# Nanobody substitutions against archaeal Alba

The target is the archaeal DNA/RNA-binding protein Alba: MSSVRSDIIYIGKKPLMTYVTSAIIQLATLPIITIKARGQSMGVAIDVSQIVLRKTKPAFSIADIKIGSESLVSSDGRNRDVSTIDISIKRNTP

Starting nanobody (VHH), numbered sequentially along the chain: DVQLQESGGGLVQAGGSLRLSCAASGSIFSGDLAGWWRQAPGKEREFVARILGGRNTKLADSVKGRFTISIDSAENTLALQMNRLKPEDTAVYYCFAFSDGFYWGQGTQVTVSS

All structures and outcomes here are computed predictions, and none comes from a binding measurement.

## R50S and F102Y

With R50S in CDR2 and F102Y in CDR3, the modelled interface deteriorated sharply. In the starting design, which was the initial working design, Phe102 lay against the target's Thr56, Ala59 and Phe60, while Arg50 only grazed its Ile25 and Thr29. Tyrosine's hydroxyl might sit badly in that largely nonpolar patch, but the mutant could not be placed reliably, so the cause stayed open.

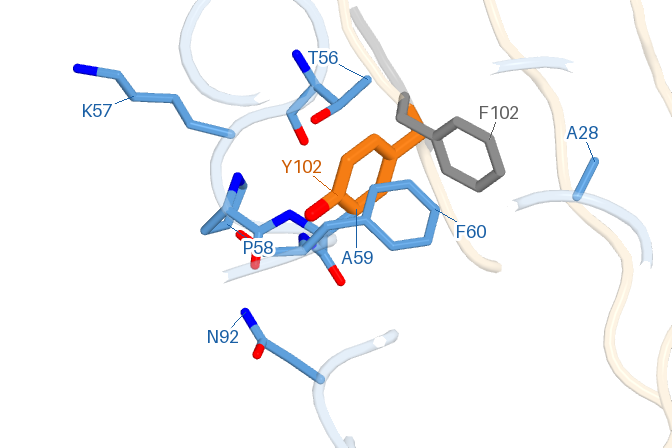
F102Y laid onto the earlier design's pose near target Thr56, Ala59 and Phe60, with the old side chain gray, the new one orange and target residues blue. The close-ups each come from a single predicted structure, whose polar contacts are dashed; the text follows the consensus of the predictions, so the two can differ.

## G54S and F102L

Combining G54S in CDR2 with F102L made the modelled interface deteriorate. Binder position 54 had no lasting contact either way. Leu102 kept the target's Thr56 and formed a backbone-to-backbone hydrogen bond with its Lys55, but no longer reached Ala59 or Phe60. The binder's Trp104 also lost target Ala59. Leucine probably covered too little of the surface that the ring had spanned.

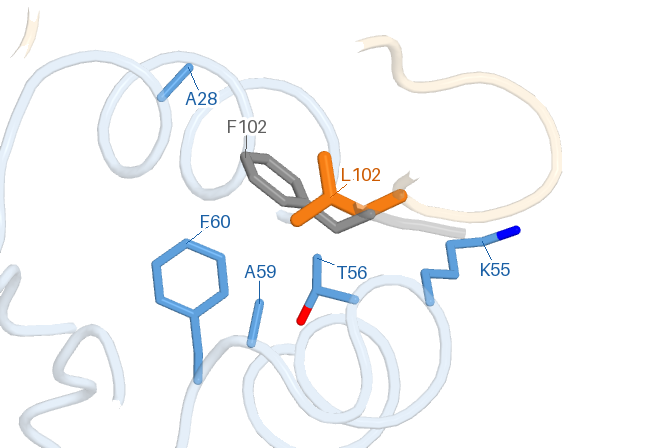
F102L beside target Lys55, Thr56, Ala59 and Phe60.

## F98G and F102I

The CDR3 pair F98G and F102I caused a large deterioration in the modelled interface. The binder's Phe98 had rested on the target's Ile24 and Lys55. Glycine has no side chain to offer there, and isoleucine is smaller than the ring at 102. Lost nonpolar surface is a plausible explanation, though no dependable pose emerged to check it against.

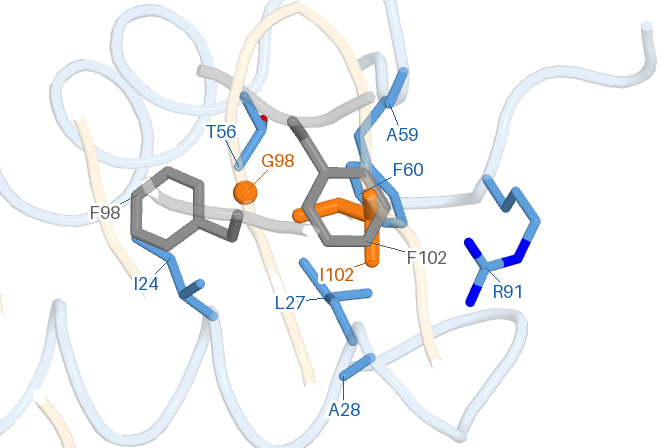
F102I and F98G with target Ile24, Thr56, Ala59 and Phe60.

## F98W and F102A

When F98W was paired with F102A, the modelled interface again deteriorated badly, and the binding geometry was uncertain. A larger ring at binder position 98 apparently could not make up for cutting 102 back to a methyl group, and it may have been a poor fit itself.

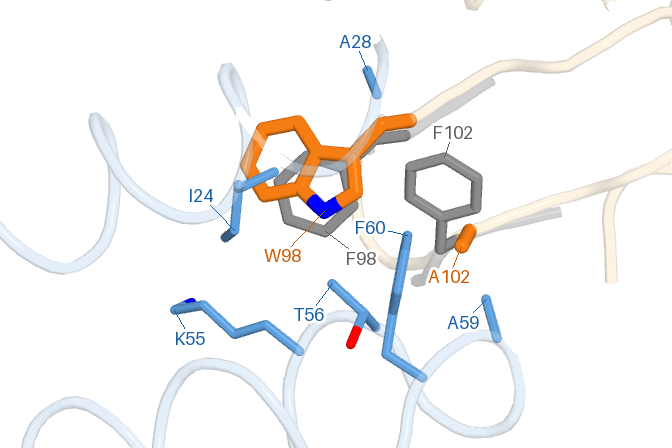
F102A and F98W near target Ile24, Lys55, Thr56 and Phe60.

## F96L, F98I and F102S

F96L, F98I and F102S together brought a severe deterioration of the modelled interface. This mutant removed three CDR3 rings, including Phe96, which had covered the target's Ala28. With no trustworthy pose, the loss could not be divided among the three substitutions.

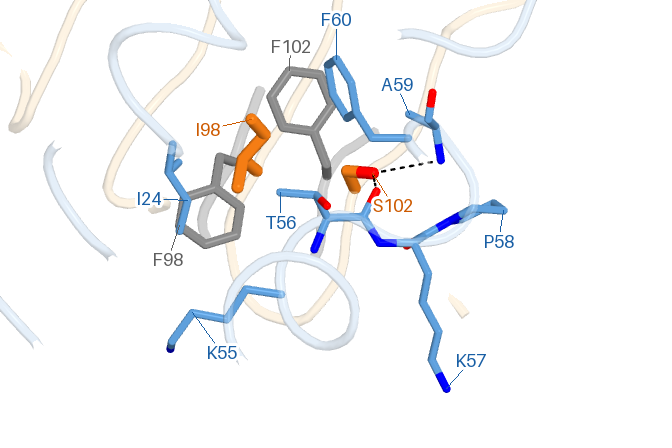
F102S and F98I near target Ile24, Lys55, Thr56 and Phe60.

## G53N and G54E

After G53N and G54E in CDR2, the modelled interface was essentially unchanged. Neither the glycines nor their replacements touched the target consistently, which probably explains why an added amide and a negative charge mattered so little. The starting sequence remained the working design.

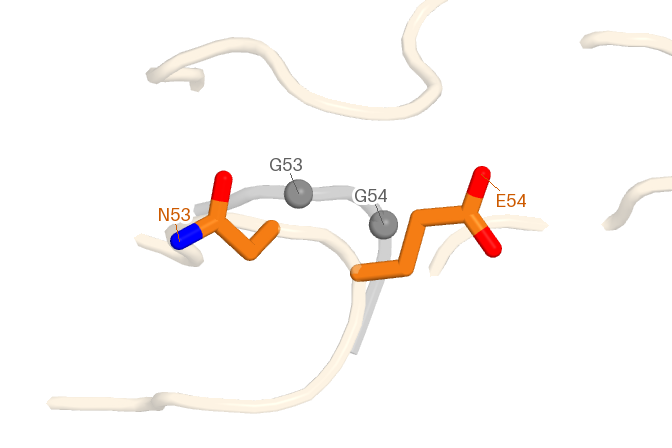
G53N and G54E, with no target residue close enough to be drawn.

## D32F and R55G

The modelled interface improved with D32F in CDR1 and R55G in CDR2. The binder's Asp32 had made no persistent contact, whereas Phe32 settled against the target's helical Thr21 and Ile25. Binder position 55 stayed out of contact, and framework Trp37 lost its packing against target Ala28.

Trading a carboxylate for a ring beside nonpolar surface is the likelier source of the gain, although R55G was not tested separately. Both substitutions went into the working design.

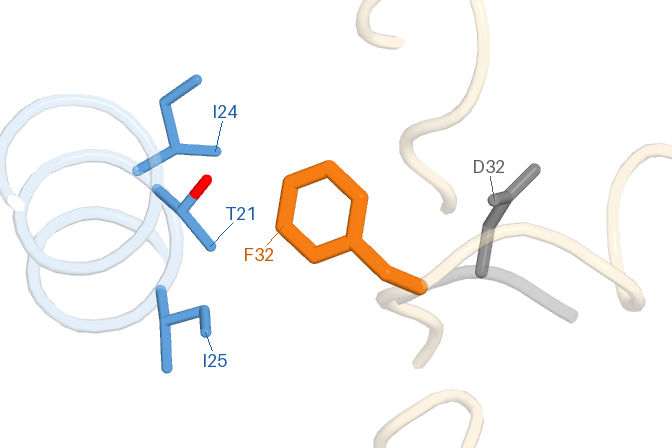
D32F beside target Thr21, Ile24 and Ile25.

## L52F and F98P

Adding L52F in CDR2 and F98P to the new working design made the modelled interface deteriorate steeply. Phe52 met the target's Ile25, as leucine had. In the working design Phe98 now spanned target Ile24, Lys55 and Thr56, but Pro98 kept only Ile24. Proline's short reach and constrained backbone are reasonable suspects, and the return of binder Trp37 to target Ala28 did not compensate.

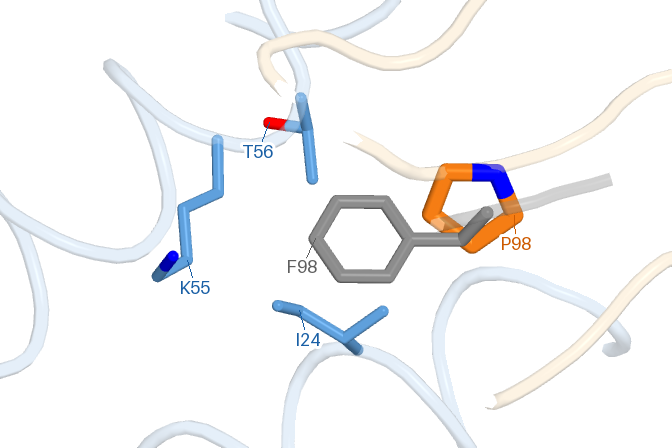
F98P with target Ile24, Lys55 and Thr56.

## F32L, L33V and F96Y

The triple mutant F32L, L33V and F96Y left the modelled interface about level. Leu32 kept the target's Thr21 and Ile25 and added Ile24, which the shorter Val33 gave up while holding Ala28. Tyr96 still covered target Ala28 and also hydrogen-bonded to its backbone, and the binder's Trp37 and Phe102 gained contact with that alanine. Gains and losses may have cancelled, and none of these substitutions was carried forward.

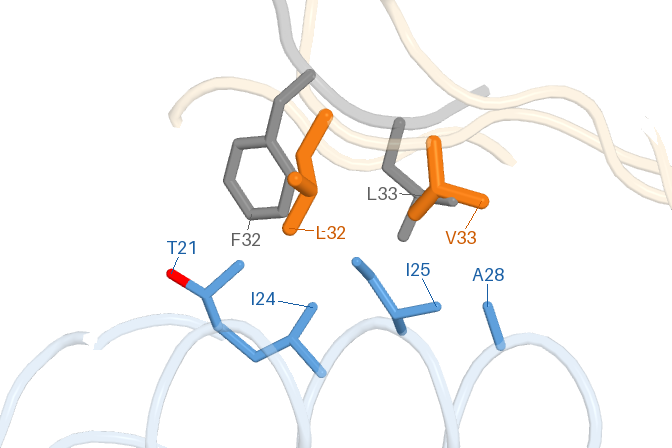
F32L and L33V against target Thr21, Ile24, Ile25 and Ala28.

## L33I and F102T

A large deterioration of the modelled interface followed L33I and F102T. Ile33 kept the target's Ile24 and Ala28 and added Ile25. The working design's Phe102 had reached target Ile24, Thr56, Ala59 and Phe60, but Thr102 held only Thr56 and Ala59, with a hydrogen bond to the Thr56 backbone.

The binder's Phe98 also traded target Lys55 and Thr56 for Ala28 and Phe60, as though moving into the vacated space. The new polar bond seems to have been a poor exchange for the ring.

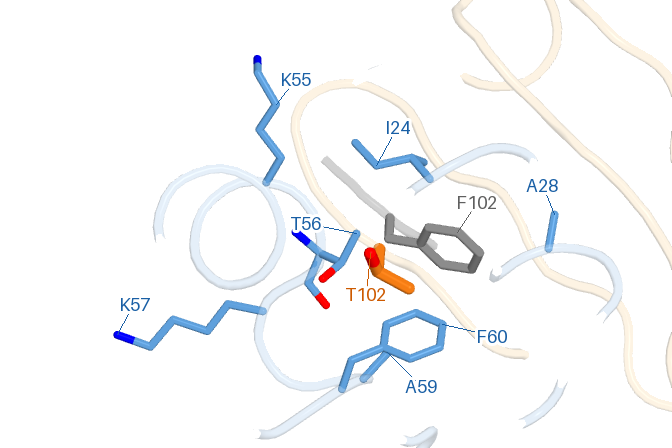
F102T near target Ile24, Thr56, Ala59 and Phe60.

## F96Y and F102T

Pairing F96Y with F102T also made the modelled interface deteriorate heavily. Tyr96 and Thr102 hydrogen-bonded to the backbones of the target's Ala28 and Thr56 respectively, but Thr102 touched nothing beyond Thr56. The binder's Phe98 lost target Lys55 and its Trp104 lost Ala59, despite added contacts with target Ile25, Ala28 and Thr29 elsewhere. Since F96Y had appeared in a neutral mutant, F102T is the stronger suspect.

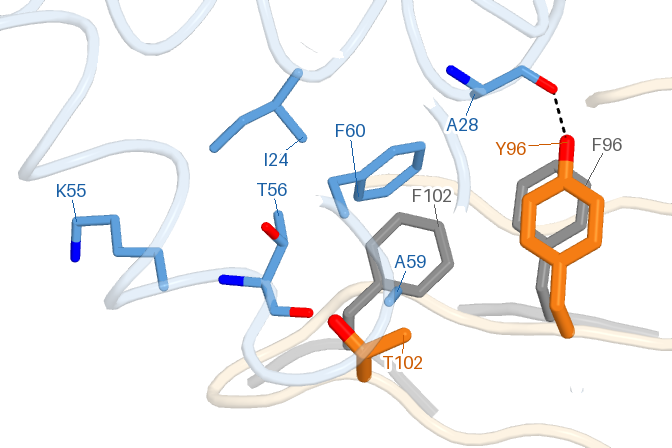
F102T and F96Y near target Ala28, Thr56, Ala59 and Phe60.

## F96V and F98W

With F96V and F98W, the modelled interface deteriorated drastically. No convincing pose was found, even though the binder's Phe102 was intact. Valine may have been too small to cover the target's Ala28, or tryptophan too bulky for the space by its Ile24, Lys55 and Thr56.

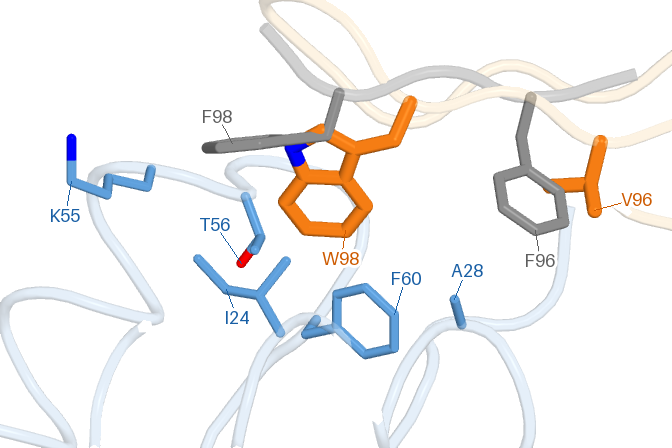
F98W and F96V near target Ile24, Ala28, Lys55 and Thr56.

## R50A and F98H

R50A together with F98H produced a deterioration in the modelled interface. Ala50 lost the arginine's faint contact with the target's Ile25 and Thr29. His98 kept target Ile24 and hydrogen-bonded to the Lys55 backbone, but no longer packed against Lys55 or Thr56. The smaller, more polar ring probably suited this surface less well, although R50A may have contributed.

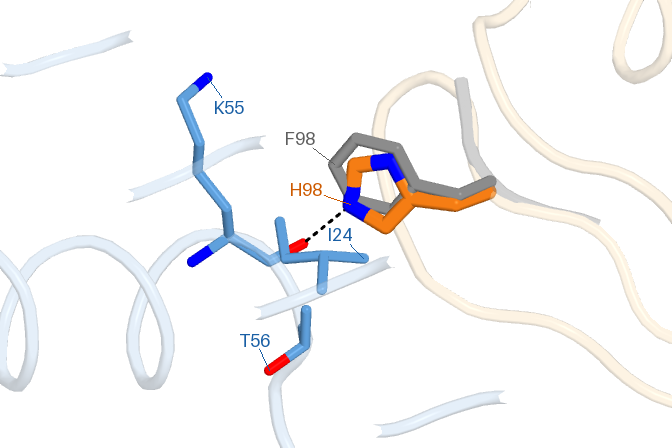
F98H beside target Ile24, Lys55 and Thr56.

## F32P, F98T and D100E

The modelled interface deteriorated under F32P, F98T and D100E. Pro32 lost the target's Thr21 and Ile25, and Thr98 lost its Ile24, Lys55 and Thr56. Glu100 only brushed target Lys55, like the aspartate before it, so the longer acid gained nothing visible. New contacts from binder Leu33 to target Ile25 and binder Phe102 to target Ala28 apparently could not replace the two rings.

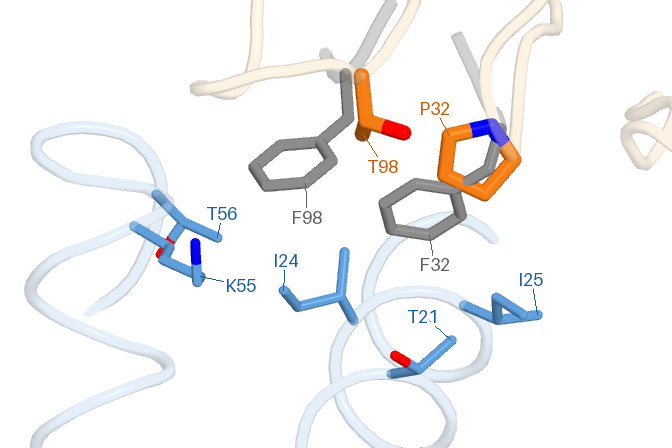
F98T and F32P with target Thr21, Ile24, Ile25, Lys55 and Thr56.

## F32L, R50T and F96M

For the mutant carrying F32L, R50T and F96M, the modelled interface deteriorated and the pose shifted. Leu32 now met the target's Thr21 and Lys55, Thr50 leaned on its Ile25, and Met96 hardly reached its Ala28. The binder's Leu33 lost target Ala28. Framework Trp37 gained packing against target Ile25 and Ala28, but lost Arg91 and its hydrogen bond to the Ala28 backbone.

Leu32 had been tolerated earlier, which suggests that R50T, F96M or the combination unsettled the pose.

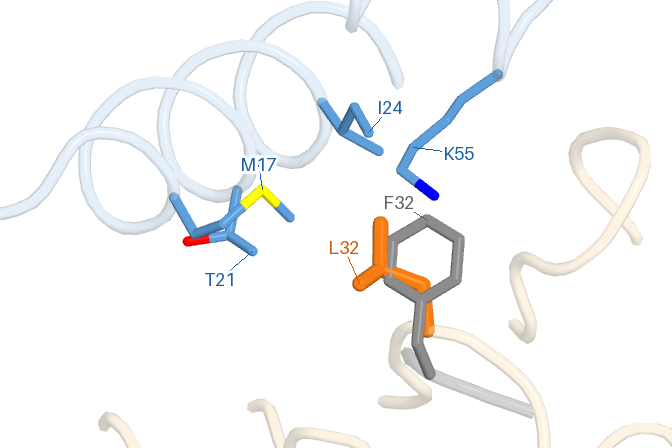
F32L, with the old binder laid onto the new pose, near target Met17, Thr21, Ile24 and Lys55.

## F32V, F96I and F98L

Making F32V, F96I and F98L at once led to a major deterioration of the modelled interface. Val32 preserved contact with the target's Thr21 and Ile25, but Ile96 only skimmed its Ala28, and Leu98 kept Ile24 without Lys55 or Thr56. All three side chains were still hydrophobic, so size and shape probably mattered too.

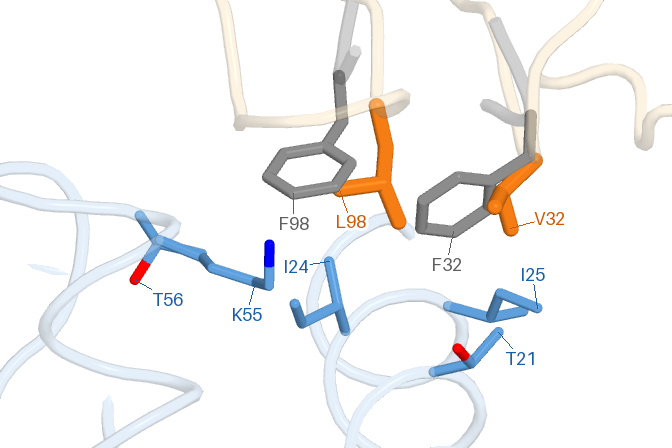
F98L and F32V against target Thr21, Ile24, Ile25, Lys55 and Thr56.

## F32D and L52Y

With F32D and L52Y, the modelled interface deteriorated. Restoring the binder's original Asp32 removed its contacts with the target's Thr21 and Ile25, while Tyr52 touched Ile25 just as leucine had. This fits a preference for nonpolar packing at position 32, though a cost from L52Y cannot be excluded.

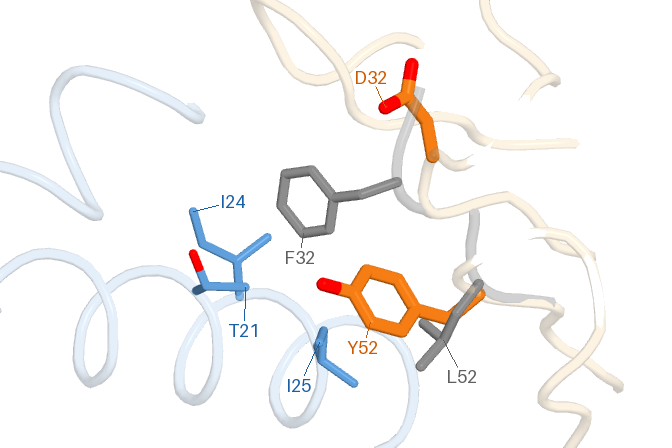
F32D and L52Y near target Thr21, Ile24 and Ile25.

## F32L, G54S and T57I

F32L, combined with G54S and T57I in CDR2, improved the modelled interface. Leu32 added the target's Ile24 to Thr21 and Ile25, and the binder's Leu33 regained target Ile25. Binder positions 54 and 57 made no sustained contact before or after.

The two leucines may have fitted the helix more closely. However, F32L had also appeared in a neutral mutant and a poorer one, so it cannot take sole credit, and the contacts do not explain any CDR2 contribution. All three substitutions entered the working design.

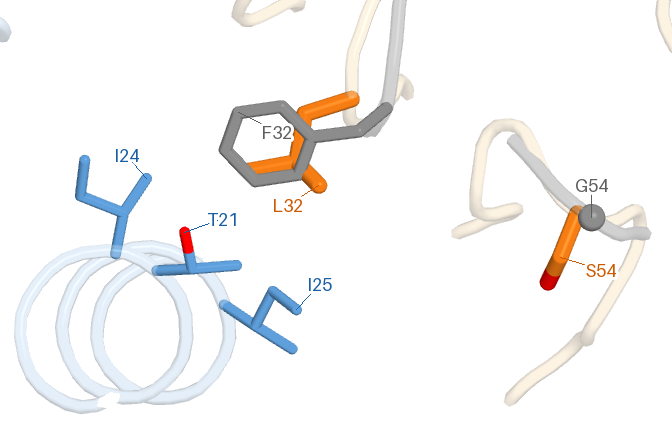
F32L and G54S, with target Thr21, Ile24 and Ile25.

## What this target wants from a binder

The best design overall carried D32L, G54S, R55G and T57I relative to the start, and its improved interface was predicted with confidence.

Its sequence: DVQLQESGGGLVQAGGSLRLSCAASGSIFSGLLAGWWRQAPGKEREFVARILGSGNIKLADSVKGRFTISIDSAENTLALQMNRLKPEDTAVYYCFAFSDGFYWGQGTQVTVSS

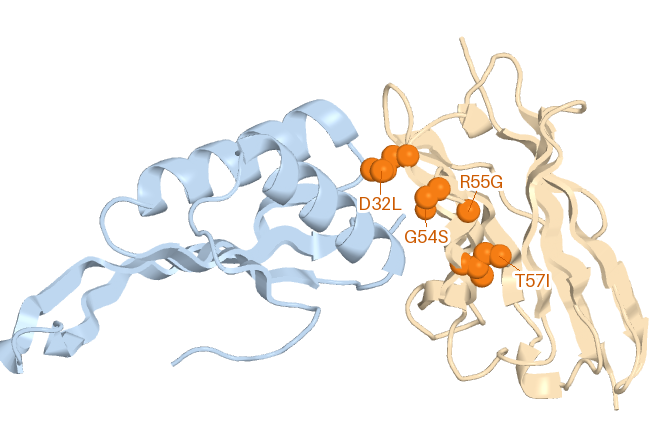
The whole final complex, with the target pale blue, the binder pale orange and side chains that differ from the start as orange spheres.

The predictions favor nonpolar coverage of the target's helical Thr21, Ile24, Ile25 and Ala28. Binder position 32 did well with leucine or phenylalanine, alongside Leu33 and Leu52, whereas aspartate and proline made no lasting contact there.

In CDR3, they favor keeping Phe98 against target Ile24, Lys55 and Thr56, and Phe102 against target Thr56, Ala59 and Phe60. Every mutant that replaced either ring fared worse, though each carried other substitutions too. Binder position 96, over target Ala28, appears to need an aromatic ring, with tyrosine the only replacement seen in a neutral mutant.

The framework also carried the modelled interface, although its contact residues were never varied. Trp37 and Arg45 hydrogen-bonded to the target's Ala28 and Arg91 respectively, Phe47 met its Thr29, and Trp104 met its Ala59. Binder positions 53 to 55 and 57 looked permissive, while Arg50 was replaced only in poorer mutants and is safer kept. Above all, the predictions argue against giving up the CDR3 rings for smaller or more polar side chains, even when these gain a hydrogen bond.